# A minibinder against an Anaerolineae sortase

The target is a sortase from Anaerolineae, possibly one domain of the full protein.

Target sequence: MNNQSIFAFCIRICISTALAVTTSFFFLYVSRADNPQAQAGYPTRVTIPTIGLDQKIQPVGIIPVIVDGNTYFTWDVLDNHVGWHNRSALLGQTGNTVLSGHSNVKGRVFYNLYKLHIGDEITIMSGEQSYRYRITQKLLVQEKGASIETRIKNAQWIAPSEDERITLVTCAQPGATHRLIVVAHPVLTIY

Starting binder sequence: MTEKEQKKLIKKAEKIAKKYPKNKDAFLALVIAKMLYNGGFGDFTEKELKEVKKLYKKYVKKVEK

Predicted complex (target, then binder):
Amino acid sequence: MNNQSIFAFCIRICISTALAVTTSFFFLYVSRADNPQAQAGYPTRVTIPTIGLDQKIQPVGIIPVIVDGNTYFTWDVLDNHVGWHNRSALLGQTGNTVLSGHSNVKGRVFYNLYKLHIGDEITIMSGEQSYRYRITQKLLVQEKGASIETRIKNAQWIAPSEDERITLVTCAQPGATHRLIVVAHPVLTIY
Amino acid sequence: MTEKEQKKLIKKAEKIAKKYPKNKDAFLALVIAKMLYNGGFGDFTEKELKEVKKLYKKYVKKVEK
Repeated sequence: MNNQSIFAFCIRICISTALAVTTSFFFLYVSRADNPQAQAGYPTRVTIPTIGLDQKIQPVGIIPVIVDGNTYFTWDVLDNHVGWHNRSALLGQTGNTVLSGHSNVKGRVFYNLYKLHIGDEITIMSGEQSYRYRITQKLLVQEKGASIETRIKNAQWIAPSEDERITLVTCAQPGATHRLIVVAHPVLTIY
Repeated sequence: MTEKEQKKLIKKAEKIAKKYPKNKDAFLALVIAKMLYNGGFGDFTEKELKEVKKLYKKYVKKVEK
């Protein structure tokens, strides 16, 4: 299972489903403290008033997708909800919380993301807890057609970070040529 | 590659980057290790991920020389 680190979260889910012969074990496993939805800082809803965005968030993992005979291991993208990358940071702690959504297909939950400006506020709920962020960066990065080094460099935007931040990324089908990246940092209290 | 193995690559790359804070190869190894952990944008094929792992090893080797 050495090439299964991309599927580490899926392996935990698959182990649970492989034990689905014992439905009670699956229920107990899902309800344990390692259930992402029970943890403090688990993102559940995102609002961005300046573009009228108000969307539910659900976790997504890496799945295999076949496009033109090639197998890709890609983050699942929800049709009608914002996806939280389930290996990315929880809210309210050091790290990069990554949220994804379609921009031009399906429910297009991130259709208006391109209208955002630096300084706009993003609010993310974790249950009833509110986390406020202000946009600090917005950029378009190349993916399909770029060199593998360029794609590695661009992937840093959704990689783990040394500071607390959130990153919104547009995701279309695998093979999309560009992705819109929006980075926001916690609203800081002026001393 | 397992999640545990991916975390080992990150730890090794972090140690090297701390030891050589301005070395570009050490920085690139850390970028690659973090990308392997989170799959990047997830648009890499299995073949391409093998190439990325080879690049990680190359940059680590260059720093350790």

All structures and binding outcomes described here came from computation, and none was measured.

## The binder's loop and the start of its third helix

The first design carried F41→L, in the loop between the binder's second and third helices. F41 had rested against target V141, E143, N154, A155, I158, V169, R179 and I181. Predicted affinity increased greatly, and this design became the reference against which the next was judged.

Leucine gave up V141, V169 and I181 but kept the other neighbors, and its backbone formed a hydrogen bond to R179. Binder D43 came to lie against target Y72, losing both a salt bridge to R179 and an unfavorable approach to the like-charged E143, while binder G42 lost its backbone bond to target T74. The smaller side chain probably let the loop settle more comfortably, despite reaching fewer hydrophobic residues.

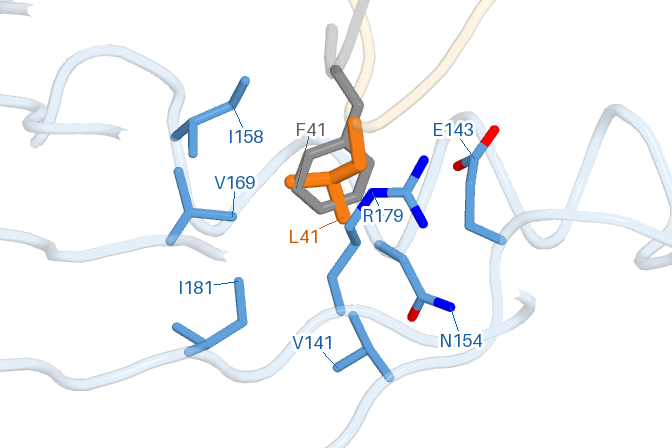
F41→L near target V141, E143, I158 and R179, with the old side chain in gray, the new one in orange and target residues in blue. Dashes in these pictures mark polar contacts in a single prediction; a bond that most other predictions lack is treated as absent in the text.

E46→K reversed a charge in the third helix, where the glutamate had leaned on target F73. Predicted affinity was essentially unchanged, so the reference stayed. Lysine lay against the same ring, although binder K34 lost its packing on target P160. The contact with F73 may rely on the hydrocarbon stem that both side chains share.

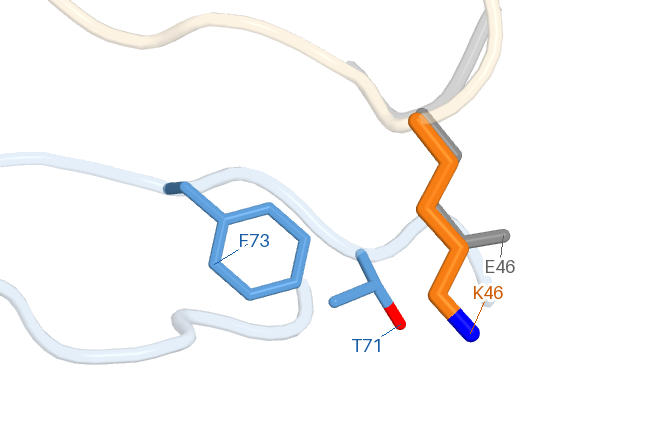
E46→K beside target T71 and F73.

G39→P altered a loop glycine that had only grazed target I62, W75, A155 and I158. The result was a large decrease in predicted affinity, and the mutation was dropped. The binder could no longer be placed with confidence. Glycine allows backbone angles that proline's ring forbids, so the loop may have been unable to make its turn.

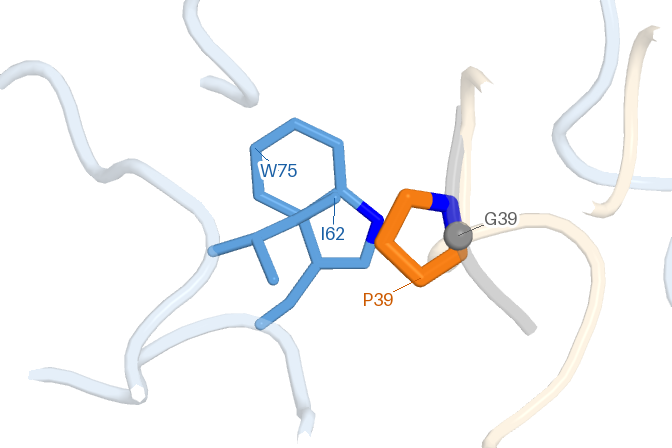
G39→P, laid onto the earlier design's pose, near target I62 and W75.

## Facing the target helix around I152

In the binder's third helix, L55→Y replaced a leucine in faint contact with target I148, E149 and I152. Predicted affinity decreased, and leucine was retained. Tyrosine packed against those same residues, and further contacts appeared: binder F27 with target Q156, M35 with I152, and a hydrogen bond from Y59 to E149. These gains did not explain the outcome, and they showed that a richer interface need not be a better one.

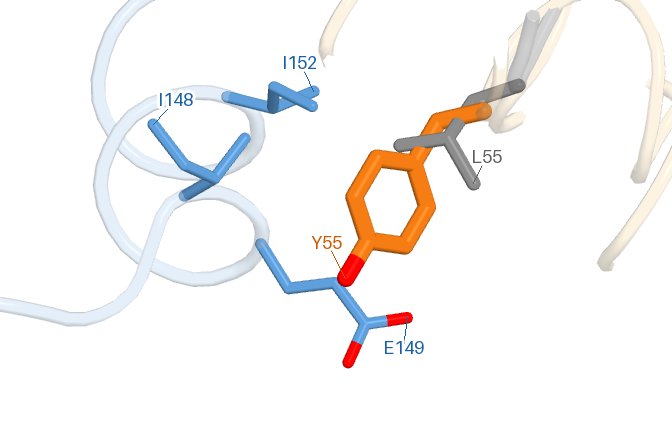
L55→Y opposite target I148, E149 and I152.

E48→D shortened a binder side chain that packed on target I148 and formed a salt bridge with R151. Predicted affinity held steady, leaving the reference in place. Aspartate preserved both interactions, suggesting that either acid could reach the arginine in this setting. Binder K34 again lost contact with P160.

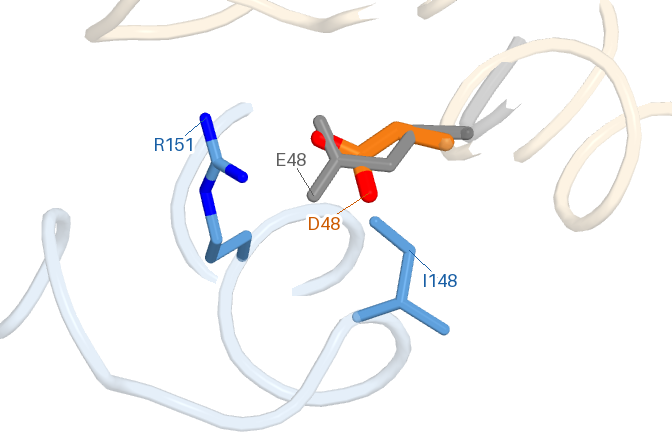
E48→D beside target I148 and R151.

The next mutation, L28→F, lay in the second helix, where leucine had no consistent contact with the target. It brought an increase in predicted affinity and was carried forward in a new reference. The ring packed against target I152 and K153, probably because it could span a gap that leucine could not and cover their nonpolar surfaces. The binder meanwhile lost the packing of E3 on target R87 and of K34 on P160.

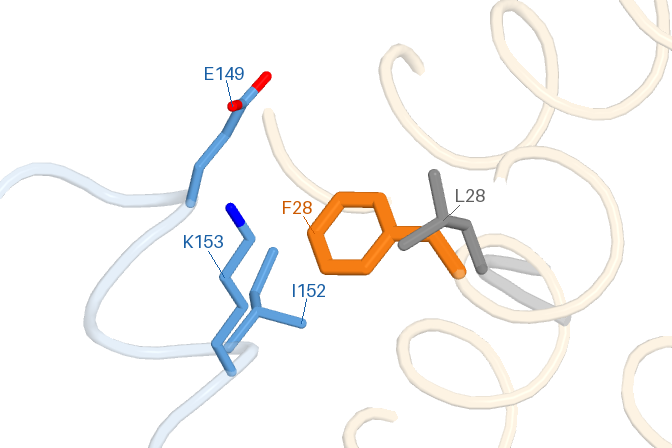
L28→F near target E149, I152 and K153.

## Along the helices and the end of the loop

One design combined K15→E in the binder's first helix with K34→Q in its second. K15 had made no lasting target contact, and K34 had just brushed P160. Predicted affinity decreased, and neither mutation was kept. The binder adopted a different pose, with Q34 hydrogen-bonded to the backbone of target F73 and E15 still uninvolved. The pair lowered the binder's net charge, but neither the shift nor the decrease could be assigned to one mutation.

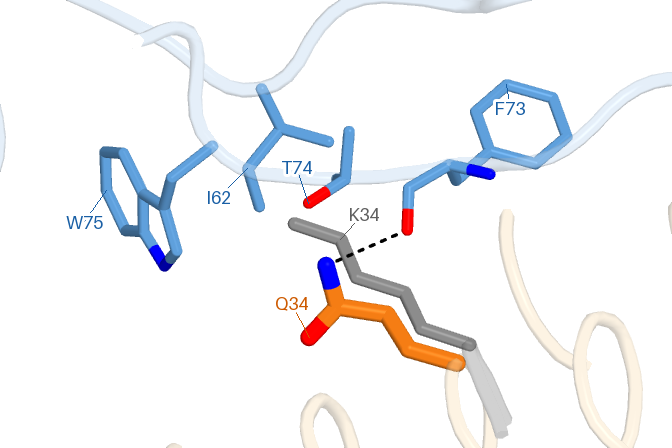
K34→Q, with the old binder laid onto the new pose, near target I62, F73, T74 and W75.

T45→S, in the loop, was paired with V52→I, in the third helix. T45 had rested on target Y72, and V52 on I152. Together they increased predicted affinity, and both entered the reference. Serine stayed against Y72, while isoleucine reached I148 as well as I152, and binder D43 lost a hydrogen bond to target T74. Fuller coverage of the target's isoleucines was a plausible cause, although neither mutation was tested alone.

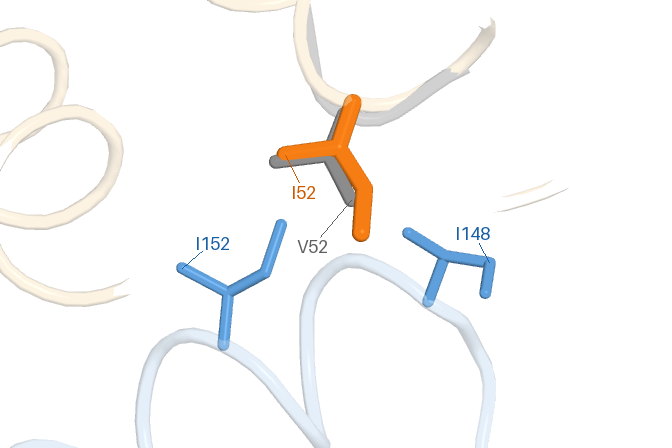
V52→I facing target I148 and I152.

## The turn beside W75, A155 and I158

G40→A added a methyl group to a binder loop residue that lightly touched target W75, A155 and I158. Predicted affinity decreased sharply, and glycine was kept. Alanine made the same faint contacts, and binder E46 gained a backbone hydrogen bond with target T71. The contacts offered little explanation, but the turn may require a backbone conformation that favors glycine.

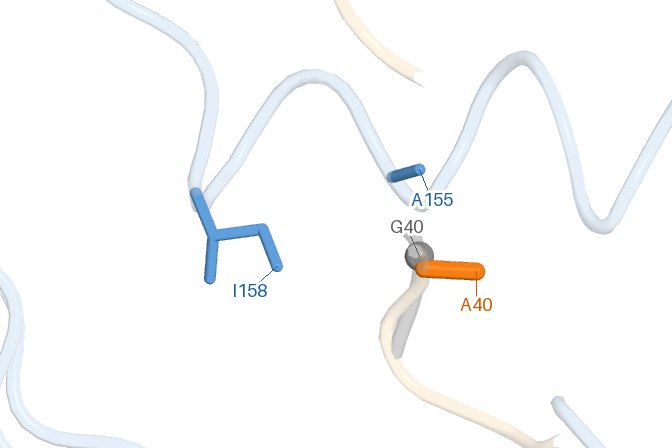
G40→A near target A155 and I158.

Another design joined M35→I to G40→A. In the second helix, M35 had packed on target I152 and A155, near the light contacts of G40. A large decrease in predicted affinity followed, and the reference stood. Isoleucine kept methionine's partners, and A40 and E46 behaved as before, but binder F28 lost target E149, and V31 and I32 lost I152. Since G40→A alone had been so costly, the contribution of M35→I remained uncertain.

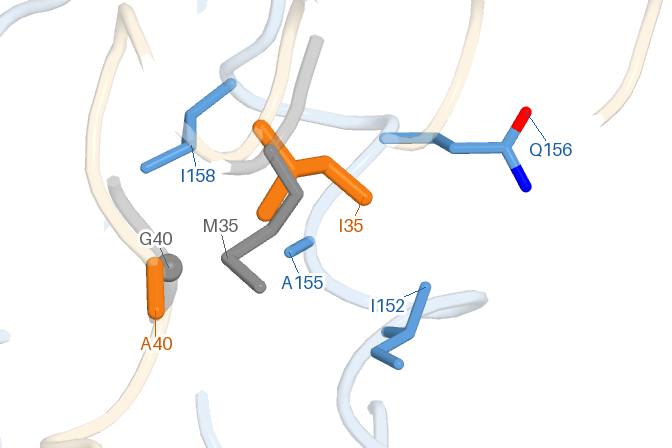
M35→I and G40→A near target I152, A155, Q156 and I158.

Y37→K was also combined with G40→A. Binder Y37 had lain against target R87 and hydrogen-bonded to it through its backbone, while G40 skimmed the neighboring surface. Predicted affinity decreased greatly, and the pair was discarded. No reliable pose emerged. Lysine might have been repelled by the arginine, but the alanine could have accounted for much of the loss.

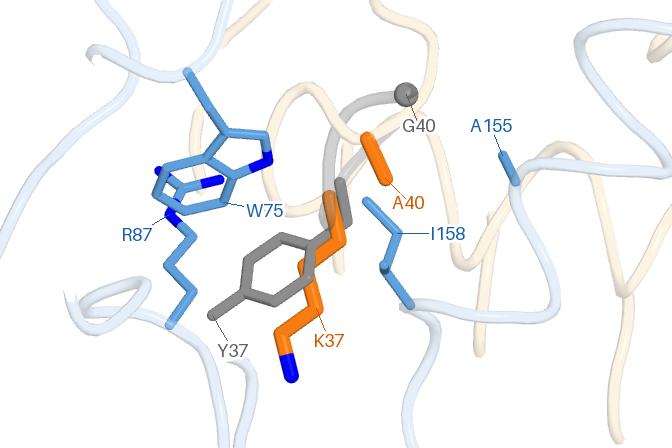
Y37→K and G40→A, laid onto the earlier design's pose, near target W75, R87, A155 and I158.

## The first and third helices

I10→L, at a first-helix position without steady target contact, accompanied E48→D, at the glutamate touching target I148 and R151. Predicted affinity decreased, so the reference was retained. L10 made no stable contact either, and D48 still packed on I148 but lacked the salt bridge. Because E48→D had been neutral in an earlier reference, the cause could have been I10→L, a shorter acid falling out of reach in this background, or both.

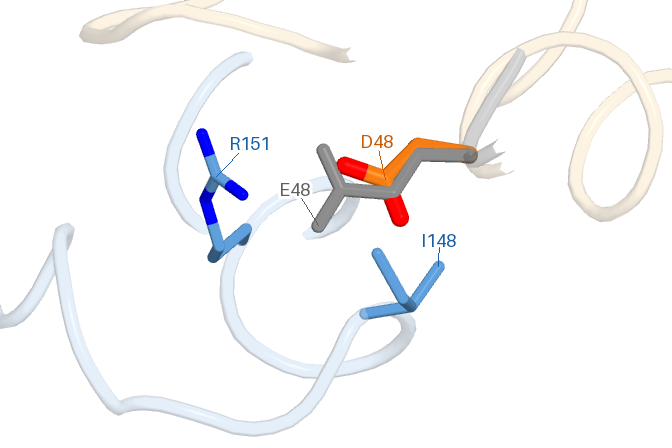
E48→D near target I148 and R151.

E51→P placed proline within the third helix, where glutamate had made only glancing contact with target I148. The decrease in predicted affinity was large, and the mutation was not kept. Proline had no steady partner, binder F44 lost I148, and E46 gained the backbone bond to T71. Lacking an amide hydrogen, proline probably distorted the helix and disturbed the adjoining loop.

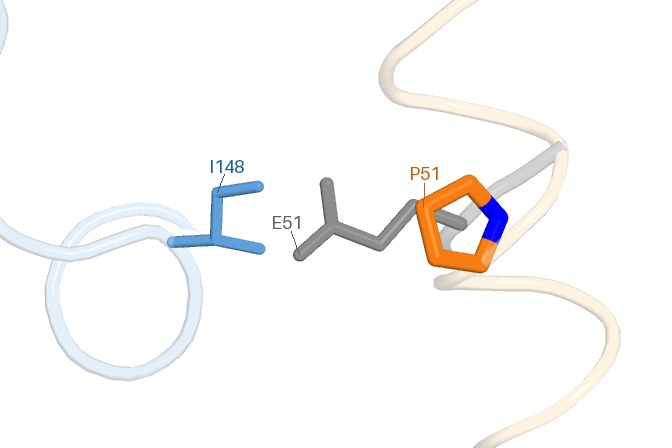
E51→P near target I148.

L55→I and Y59→K came together farther along that helix. L55 had grazed target E149 and I152, and Y59 had grazed E149. With this pair, predicted affinity decreased, and the reference remained. I55 only brushed I148, and K59 formed no lasting contact, even with the acidic E149. The original residues may have supported the binder's own packing, but their effects could not be separated.

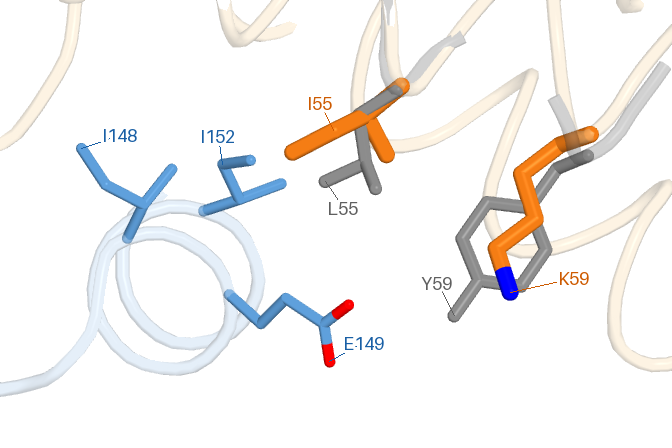
L55→I and Y59→K opposite target I148, E149 and I152.

K57→E reversed the charge of a third-helix residue with no stable target partner. Predicted affinity stayed about the same, and the mutation was not adopted. Glutamate likewise found no partner, as would be expected of a position exposed to solvent.

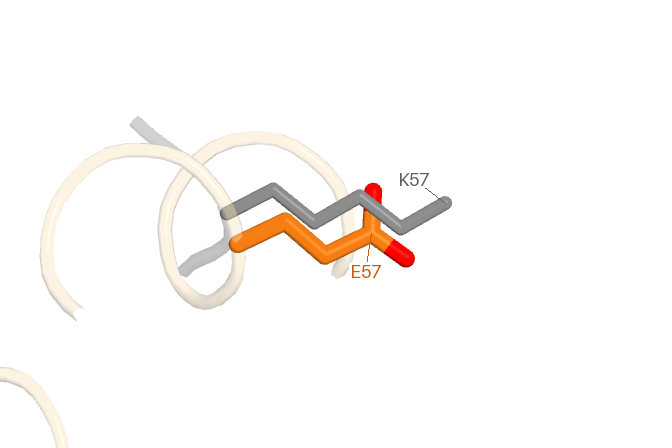
K57→E, with no target residue close enough to be drawn.

## The interface as a whole

The best design carried L28→F, F41→L, T45→S and V52→I. Its predicted affinity was greatly increased over the starting binder's, and its interface was modelled with confidence.

Final binder sequence: MTEKEQKKLIKKAEKIAKKYPKNKDAFFALVIAKMLYNGGLGDFSEKELKEIKKLYKKYVKKVEK

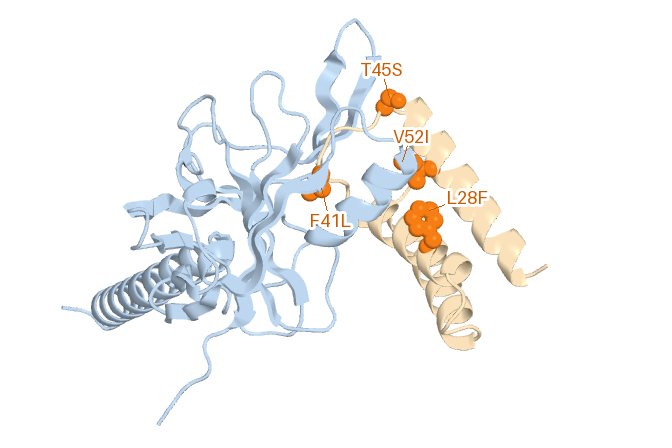
The final complex, with the target in pale blue, the binder in pale orange and side chains that differ from the start as orange spheres.

The predictions favored leucine over phenylalanine at binder position 41, against target E143, N154, A155 and I158. They also favored hydrophobic coverage of the target helix around I148 and I152, supplied by an aromatic ring at 28 together with V31, I32, M35, F44 and I52, the last adopted alongside S45.

Polar contacts completed the modelled interface. Binder E48 paired with target R151, E3 and Y37 engaged R87, N38 bonded to W75 and I158, and the loop backbone bonded to F73, E143, R151 and R179. Glutamate was the safer acid at 48, whereas positions 46 and 57 tolerated either charge.

The predictions argued for keeping glycine at 39 and 40, and against proline in the turn or at 51 in the third helix. They also disfavored tyrosine at 55, even though it added contacts.